# Binding a helix-turn-helix domain with an antibody Fv

The site on this helix-turn-helix domain protein mixes two kinds of chemistry. Its helices display methionine, isoleucine and tyrosine side chains, while an adjoining loop exposes backbone and small side chains. A binder has to cover the nonpolar surface closely while compensating any polar groups it cuts off from water.

Target sequence: MAMGVHPLNKDKFYKAMNLYISGQVSQVKAAKIAGCSKPTFLKYANKIYGGEELPDNLWGKKND

Starting Fv: VH: QVQLVQSGAEVKKPGSSVKVSCKASGGGFRLPGASWVRQAPGQGLEWMGGIFLPLGITNYAQKFQGRVTITADESTSTAYMELSSLRSEDTAVYYCARWEPTTQDLDFWGQGTLVTVSS VL: DIQMTQSPSSLSASVGDRVTITCRASQSNGGPLNWYQQKPGKAPKLLIYAASNLQSGVPSRFSGSGSGTDFTLTISSLQPEDFATYYCQQGLGLRLTFGQGTKVEIK

Computed backbone of the complex, before any changes:
Amino acid sequence: MAMGVHPLNKDKFYKAMNLYISGQVSQVKAAKIAGCSKPTFLKYANKIYGGEELPDNLWGKKND
Amino acid sequence: QVQLVQSGAEVKKPGSSVKVSCKASGGGFRLPGASWVRQAPGQGLEWMGGIFLPLGITNYAQKFQGRVTITADESTSTAYMELSSLRSEDTAVYYCARWEPTTQDLDFWGQGTLVTVSS
Amino acid sequence: DIQMTQSPSSLSASVGDRVTITCRASQSNGGPLNWYQQKPGKAPKLLIYAASNLQSGVPSRFSGSGSGTDFTLTISSLQPEDFATYYCQQGLGLRLTFGQGTKVEIK
Repeated sequence: MAMGVHPLNKDKFYKAMNLYISGQVSQVKAAKIAGCSKPTFLKYANKIYGGEELPDNLWGKKND
Repeated sequence: QVQLVQSGAEVKKPGSSVKVSCKASGGGFRLPGASWVRQAPGQGLEWMGGIFLPLGITNYAQKFQGRVTITADESTSTAYMELSSLRSEDTAVYYCARWEPTTQDLDFWGQGTLVTVSS
Repeated sequence: DIQMTQSPSSLSASVGDRVTITCRASQSNGGPLNWYQQKPGKAPKLLIYAASNLQSGVPSRFSGSGSGTDFTLTISSLQPEDFATYYCQQGLGLRLTFGQGTKVEIK
């Protein structure tokens, strides 16, 4: 079952997280690197802040 | 009652190290990030560094690079700051504060730990 | 790194006065500008985040404004409990810089 309509690239997302947290890019720039909007970047970053694992289908995986 | 509780005051000799702890306590209180900020007597606030606990990412102010180590234990919601090669000018109150990643602010502060470095 | 310069370094004011403190960043980095209050012997307390948002529990007489490199904290009617030192802070991610502080004293 496909869960999302905007799959993300896992490597790009965690790269963007590292650049943001280390103070190299703004949240806007981090979202661009991650390939999503700022609200979307923060939504999933907030799940990591809360200790949640991000769902596998976020990364473009499908269940048939 | 949620709070950040720091370890007690310390008196140290020059050349030694100090390790200050900062524990989040209280139901529902998260510590996603911690910053360490010091304040010498009569002086302003000086950011030393911090840690983002979920990914273990640390950042240090250039002034302290090589002398400060910031670690954390996410299972106990505790952050630590160790400052080595102490000098008299390191005498200060050392604060920990919760870094809120979304708003990028320090929204909750510990009570502070006085570290006195004297011969 | 950004340098933050506050003006004035200190001021004397009376209860009821309007107080304005400015903070200037050496360059704009897209990070939020925050304001903190510190009373003697106490830890700092967050007042305003992202230039203009009041932290929960902060009285409405405090306000913040500004963007880019120039920011202002205003206390519309100074109260006895507002005599303190005020710090601006800007950062980018987990890399923070504080202004030197502004001490507000009783006239």

All structures here are computed, and each effect on binding is a judgment drawn from the predicted interface, with nothing measured. Numbering is sequential along each chain. Binder residues carry the label VH or VL, and unlabelled residues belong to the target.

In the starting model, CDR-H2 covers Met17, Ile21 and Ile48, CDR-H3 reaches Tyr20, Gln27, Asn46 and Tyr49, and CDR-L3 lies along the stretch from Ile21 to Ser26. Each trial is built on and compared with the reference, the best design so far.

## The surface around Ile21

Trial 1 puts leucine in place of VH Phe52, in CDR-H2, and the predicted affinity moves downward. The phenyl ring packs against Met17, Ile21, Ile48 and Tyr49, bridging separate stretches of helix. The leucine variant yields no reliable bound structure, so its contacts are unknown. Leucine is still hydrophobic, but it probably lacks the breadth to span this patch.

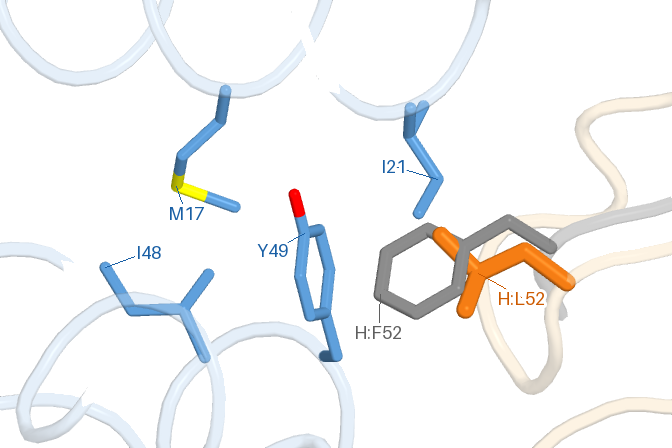
Leucine in place of VH Phe52 beside Met17, Ile21, Ile48 and Tyr49, with the old side chain gray, the new one orange and target residues blue. The close-ups each come from a single predicted structure, whose polar contacts are dashed; the text goes by what most predictions agree on, which may be fewer bonds.

In trial 2, serine in place of VL Gly93 leaves the modelled hold on the target much looser. This CDR-L3 glycine only grazes Tyr20, Ile21 and Gly23, and with serine the Fv cannot be placed with confidence. Such light contacts do not explain the loss. The loop may need a backbone conformation that favors glycine, or there may be no room for a side chain.

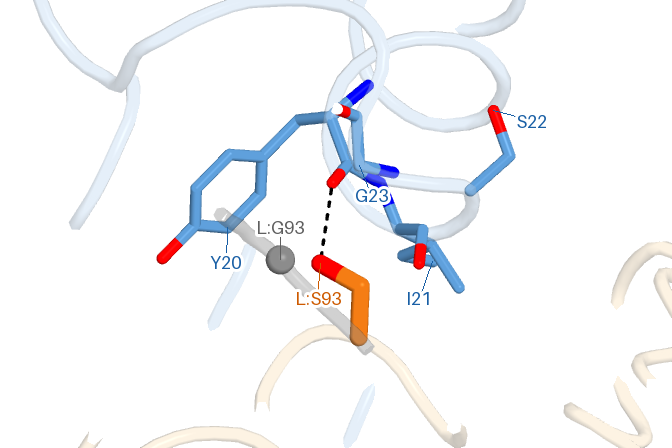
Serine in place of VL Gly93, with Tyr20, Ile21, Ser22 and Gly23.

Trial 3 has isoleucine in place of VH Phe52, and predicted binding drops. Again no dependable complex emerges to replace the ring's packing across Met17, Ile21, Ile48 and Tyr49. Moving the branch point does not help, which suggests that shape matters here as well as hydrophobicity.

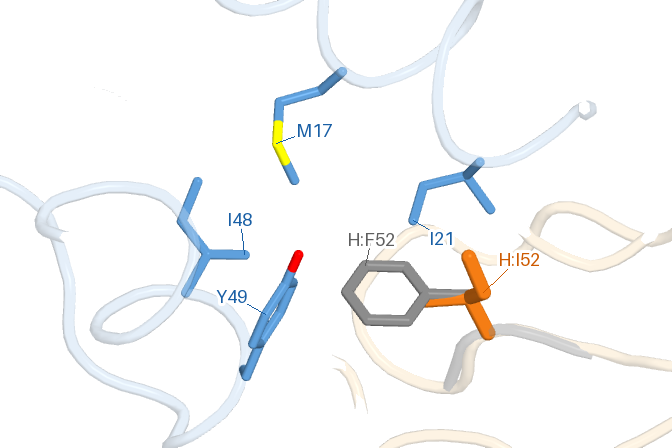
Isoleucine in place of VH Phe52, laid onto the earlier design's pose, with Met17, Ile21, Ile48 and Tyr49.

## The edge from Gly23 to Gln27

Trial 4 is the variant with alanine in place of VH Thr102, in CDR-H3. The computed verdict is a roughly equivalent binder, and the reference stays. Threonine hydrogen-bonds to Asn46 and, through its backbone, to Gln27, whereas alanine merely brushes Tyr49. The bond from VH Asn59 to the Ile21 backbone and the packing of VL Leu92 on Ser26 also go. These contacts seem to add little, perhaps because water serves the polar groups about as well.

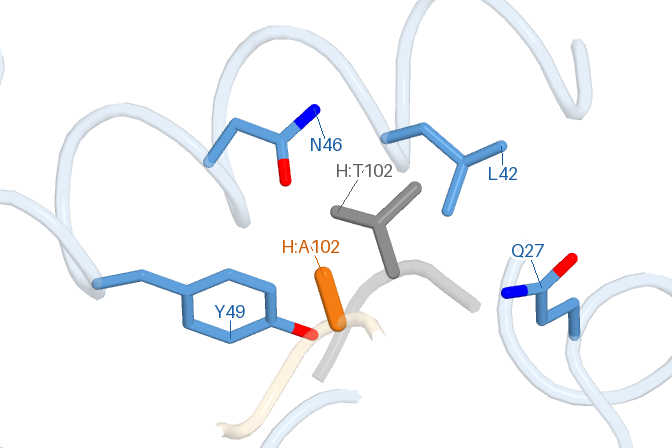
Alanine in place of VH Thr102, with Gln27, Leu42, Asn46 and Tyr49.

With asparagine in place of VL Leu92 in trial 5, the predicted affinity moves sharply upward. The CDR-L3 leucine rests on Gly23, Val25 and Ser26. Asparagine keeps to Gly23, packing against it and hydrogen-bonding to its backbone. A glycine leaves its main chain accessible, so a small amide plausibly suits it better than a hydrocarbon does.

CDR-H3 adjusts too: VH Arg98 gains a hydrogen bond to Tyr49, VH Glu100 packs on that residue, and VH Pro101 reaches Ala45. Meanwhile VH Phe52 loses Met17, and VH Asn59 loses its Ile21 bond and its packing on Ser22. The benefit may therefore come partly from a reseating of the Fv. VL Asn92 is carried forward in the new reference.

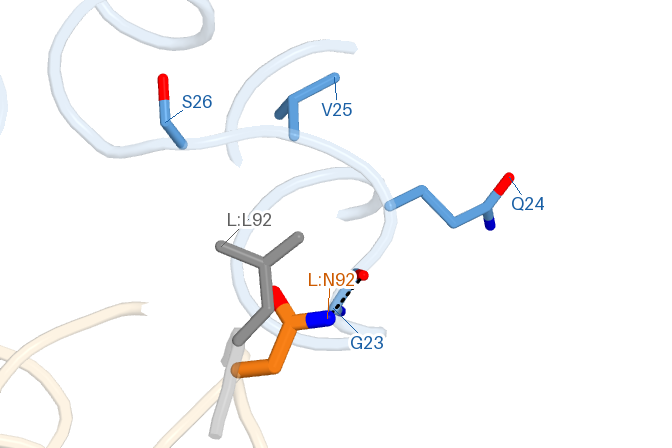
Asparagine in place of VL Leu92, with Gly23, Gln24, Val25 and Ser26.

## The helix end at Ile48 and Tyr49

Trial 6 combines methionine in place of VH Pro54 with valine in place of VL Gly93, leaving the predicted hold much looser. In the reference, the CDR-H2 proline packs on Ile48 and the glycine sits lightly against Tyr20, Ile21 and Gly23. The variant has no trustworthy pose. The earlier serine result makes the valine a suspect, but the effect of the methionine cannot be separated from it.

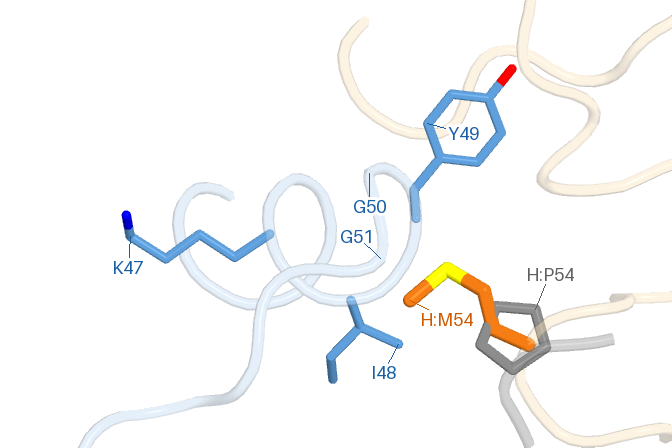
Methionine in place of VH Pro54, laid onto the earlier design's pose, with Lys47, Ile48, Tyr49, Gly50 and Gly51.

In trial 7, given tyrosine in place of VH Phe52, the expected binding drops. The ring still packs on Ile21 and Tyr49 and gains a hydrogen bond to the Tyr49 backbone, but it loses Ile48. VH Leu55 also leaves Ile48, and VH Pro101 leaves Ala45. The added hydroxyl apparently costs more in nonpolar fit than its bond returns. Taken with leucine and isoleucine, this points to a site shaped for an unsubstituted ring.

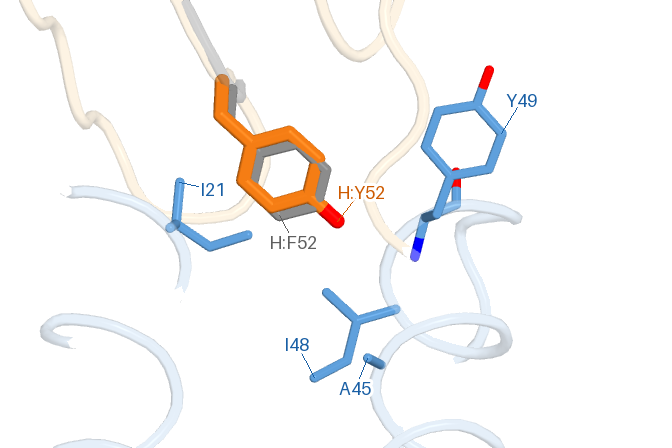
Tyrosine in place of VH Phe52, with Ile21, Ala45, Ile48 and Tyr49.

Trial 8 is the variant with tyrosine in place of VH Pro32, in CDR-H1. The predicted verdict is a severely impaired binder. Proline packs against Tyr49, and the variant settles into no convincing complex. The larger ring may crowd Tyr49, or the loop may depend on proline's restricted backbone.

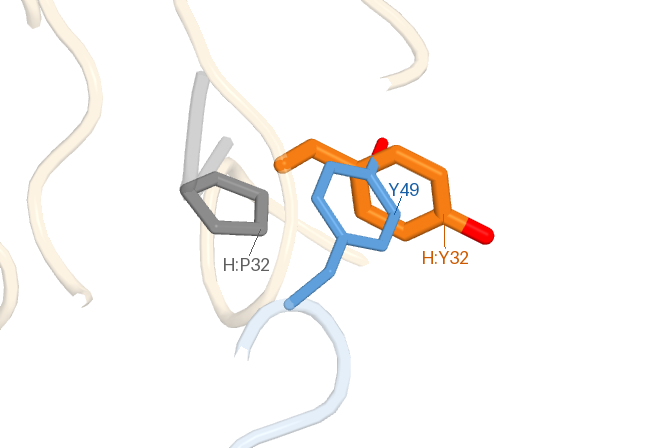
Tyrosine in place of VH Pro32, laid onto the earlier design's pose, with Tyr49.

## The light-chain loops

Under aspartate in place of VL Gly31, in trial 9, the computed affinity moves upward. This CDR-L1 glycine has no consistent contact with the target. Aspartate packs on Ser26 and Gln27 and hydrogen-bonds to the Gln27 backbone, while VH Gln104 gains packing on Tyr20 and VL Arg95 on Gly23. A short carboxylate is a good acceptor for an exposed backbone NH, a likely reason it fits here. VL Asp31 joins VL Asn92 in the reference.

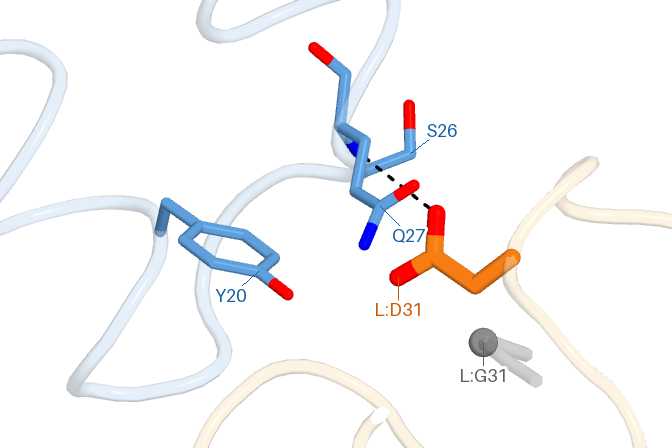
Aspartate in place of VL Gly31, with Tyr20, Ser26 and Gln27.

In trial 10, tyrosine in place of VL Leu94 leaves the predicted hold about as it was. Both residues pack on Ile21, but the main-chain hydrogen bond from this CDR-L3 position shifts from Ile21 to Tyr20. The backbones of VH Trp99 and VH Pro101 gain bonds to Tyr49 and Gln27, respectively, and VL Asn29 reaches Ser26. Against that, packing is lost between VH Ile57 and Ser22, VH Thr102 and Leu42, and VH Gln104 and Tyr20. The exchanges appear to balance, and the reference keeps leucine.

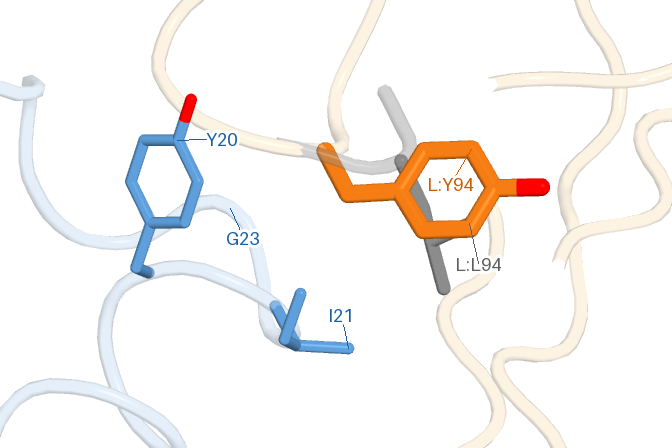
Tyrosine in place of VL Leu94, with Tyr20, Ile21 and Gly23.

## CDR-H3 and the surrounding loops

Trial 11 puts valine in place of VH Arg98, and predicted binding drops steeply. The arginine, at the base of CDR-H3, hydrogen-bonds to Tyr49, while the valine variant gives no reliable pose. Valine can neither reach as far nor make that bond. Arginine here also commonly supports the shape of CDR-H3, so the damage may be structural.

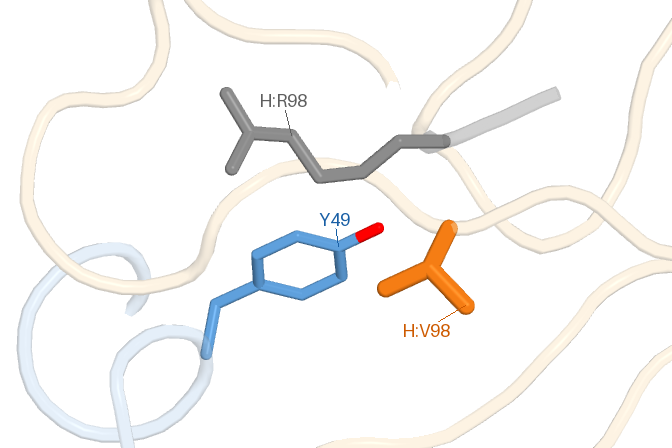
Valine in place of VH Arg98, with Tyr49.

Trial 12 is the variant with glycine in place of VH Pro101. The modelled verdict is a greatly impaired binder. Glycine retains the backbone hydrogen bond to Tyr20 but gives up proline's packing on Ala45 and Tyr49. VH Arg98 and VH Glu100 also lose Tyr49, and VH Leu55 loses Ile48, with only a bond from VH Thr102 to Asn46 gained. The position seems to need a nonpolar side chain to fill the space, and glycine may also make the loop too flexible.

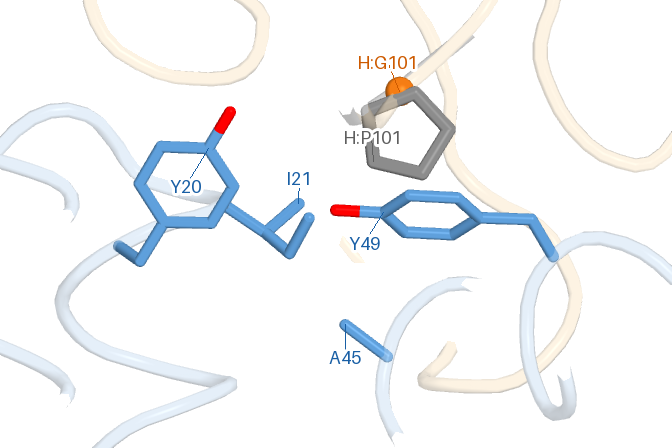
Glycine in place of VH Pro101, with Tyr20, Ile21, Ala45 and Tyr49.

With glutamine in place of VL Asp31 in trial 13, the predicted affinity moves downward. Glutamine hydrogen-bonds to the Val25 backbone, abandoning aspartate's contacts with Ser26 and Gln27. VL Pro32 slips off Gln27, VL Arg95 off Gly23 and VH Gln104 off Tyr20. The longer, neutral side chain seems a poorer match, though length and charge change together and either could be responsible.

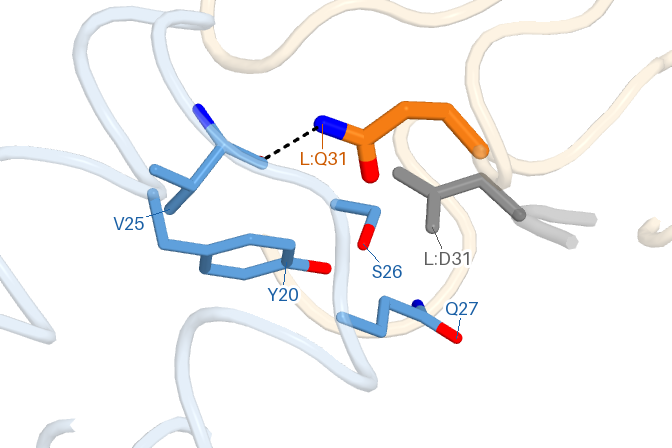
Glutamine in place of VL Asp31, with Tyr20, Val25, Ser26 and Gln27.

In trial 14, leucine in place of both VH Phe52 and VL Gly93 leaves the computed hold much looser. The ring that packs on Ile21, Ile48 and Tyr49 is gone, a side chain is added where glycine skims Tyr20, Ile21 and Gly23, and no credible complex results. The loss agrees with earlier single mutations at both positions, but cannot be apportioned between them.

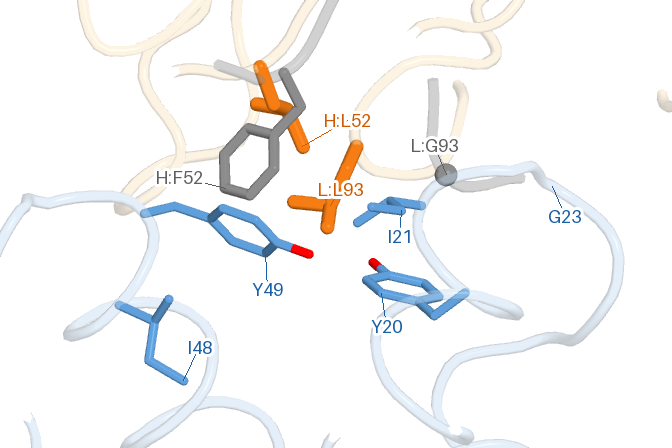
Leucine in place of VH Phe52 and VL Gly93, with Tyr20, Ile21, Gly23, Ile48 and Tyr49.

In trial 15, given arginine in place of VH Glu100 and valine in place of VH Pro101, predicted binding rises. Arginine only skirts Tyr49, where glutamate packs against it. Valine preserves proline's backbone bond to Tyr20 and its packing on Ala45 and Tyr49, consistent with a need for compact nonpolar bulk. VH Phe52 regains Met17, and the VH Trp99 backbone bonds to Tyr49, while VH Leu55 loses Ile48 and VH Ile57 loses Ser22.

The bond from VH Arg98 to Tyr49 also disappears, suggesting that this arginine matters for more than that contact. Neither mutation is tested alone, so the credit belongs to the pair, and both enter the reference.

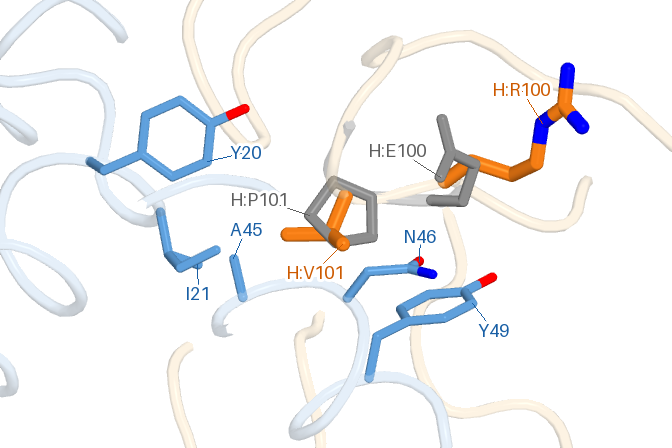
Valine in place of VH Pro101 and arginine in place of VH Glu100, with Tyr20, Ile21, Ala45, Asn46 and Tyr49.

## The backbone at Ile21 and Ser22

Trial 16 is the variant with isoleucine in place of VH Arg100 and arginine in place of VL Leu94. The predicted verdict is a badly impaired binder. In the reference, VH Arg100 hardly meets Tyr49, whereas VL Leu94 packs on Ile21 and pairs with its backbone. The variant cannot be positioned reliably. A charge beside Ile21 might be unwelcome where leucine and tyrosine are both tolerated, but the isoleucine could equally disturb CDR-H3.

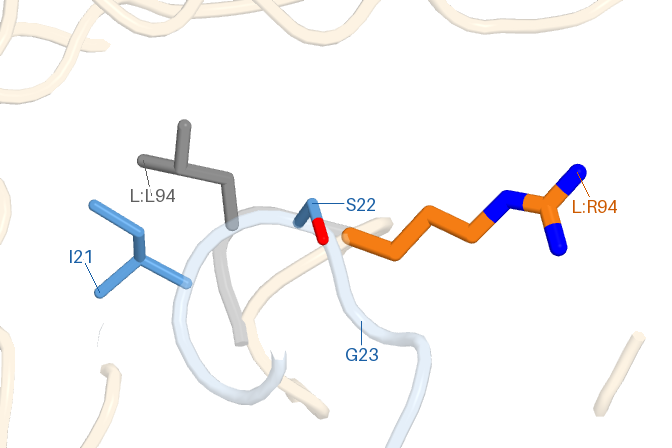
Arginine in place of VL Leu94, with Ile21, Ser22 and Gly23.

Under leucine in place of VH Asn59, in trial 17, the expected affinity moves sharply downward. This CDR-H2 asparagine hydrogen-bonds to the Ser22 backbone, while leucine can only pack against Ser22. VH Leu55 loses Tyr14 and Met17, and VH Ile57 loses Asn18. A new backbone bond from VL Gly30 to Lys38 and packing of VL Leu94 on Tyr20 do not compensate. The amide probably anchors CDR-H2 so that its hydrophobic residues stay on the helix.

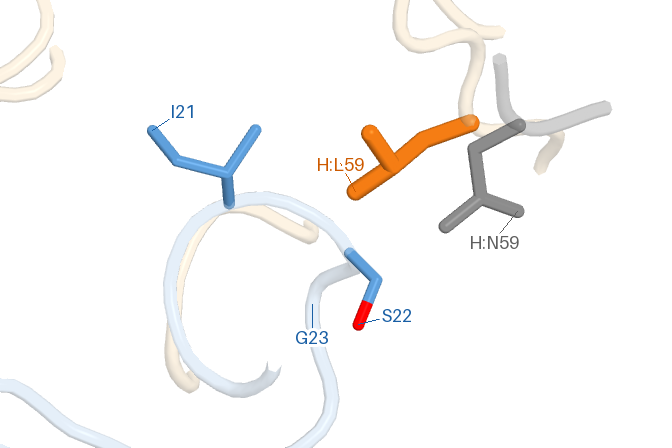
Leucine in place of VH Asn59, with Ile21, Ser22 and Gly23.

## The interface as a whole

The best design is the reference from trial 15, carrying VH Arg100, VH Val101, VL Asp31 and VL Asn92. It is predicted to bind far better than the starting Fv, and its interface is modelled with confidence.

Final Fv: VH: QVQLVQSGAEVKKPGSSVKVSCKASGGGFRLPGASWVRQAPGQGLEWMGGIFLPLGITNYAQKFQGRVTITADESTSTAYMELSSLRSEDTAVYYCARWRVTTQDLDFWGQGTLVTVSS VL: DIQMTQSPSSLSASVGDRVTITCRASQSNGDPLNWYQQKPGKAPKLLIYAASNLQSGVPSRFSGSGSGTDFTLTISSLQPEDFATYYCQQGNGLRLTFGQGTKVEIK

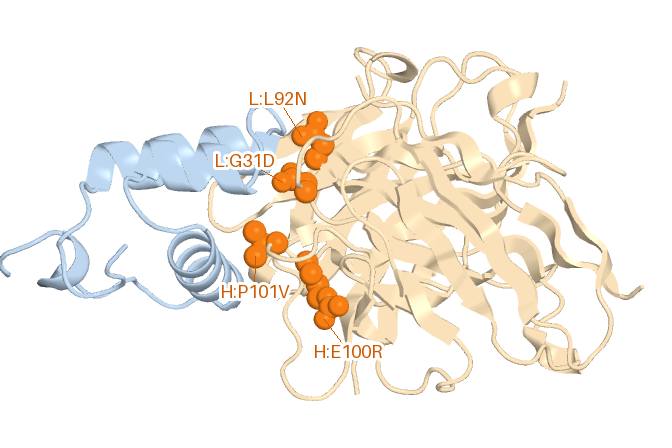
The whole final complex, with the target pale blue, the binder pale orange and the side chains that differ from the start as orange spheres.

The predictions favor close nonpolar packing on the helices. That means phenylalanine at VH 52 across Met17, Ile21, Ile48 and Tyr49, proline at VH 32 against Tyr49, and a compact side chain such as valine or proline at VH 101 over Ala45 and Tyr49. Leucine or tyrosine serves at VL 94 beside Ile21. Along the target's exposed backbone, they favor short polar side chains: asparagine at VH 59 for Ser22, asparagine at VL 92 for Gly23, and aspartate at VL 31 for Gln27.

They also favor keeping glycine at VL 93 and arginine at VH 98, possibly for loop shape, while VH 102 tolerates alanine. Arginine at VH 100 is supported only together with valine at VH 101. The changes to avoid, by these predictions, are aliphatic or hydroxyl-bearing replacements at VH 52, a large ring at VH 32, glycine at VH 101, glutamine at VL 31, and leucine where an amide can meet the backbone of Ser22 or Gly23.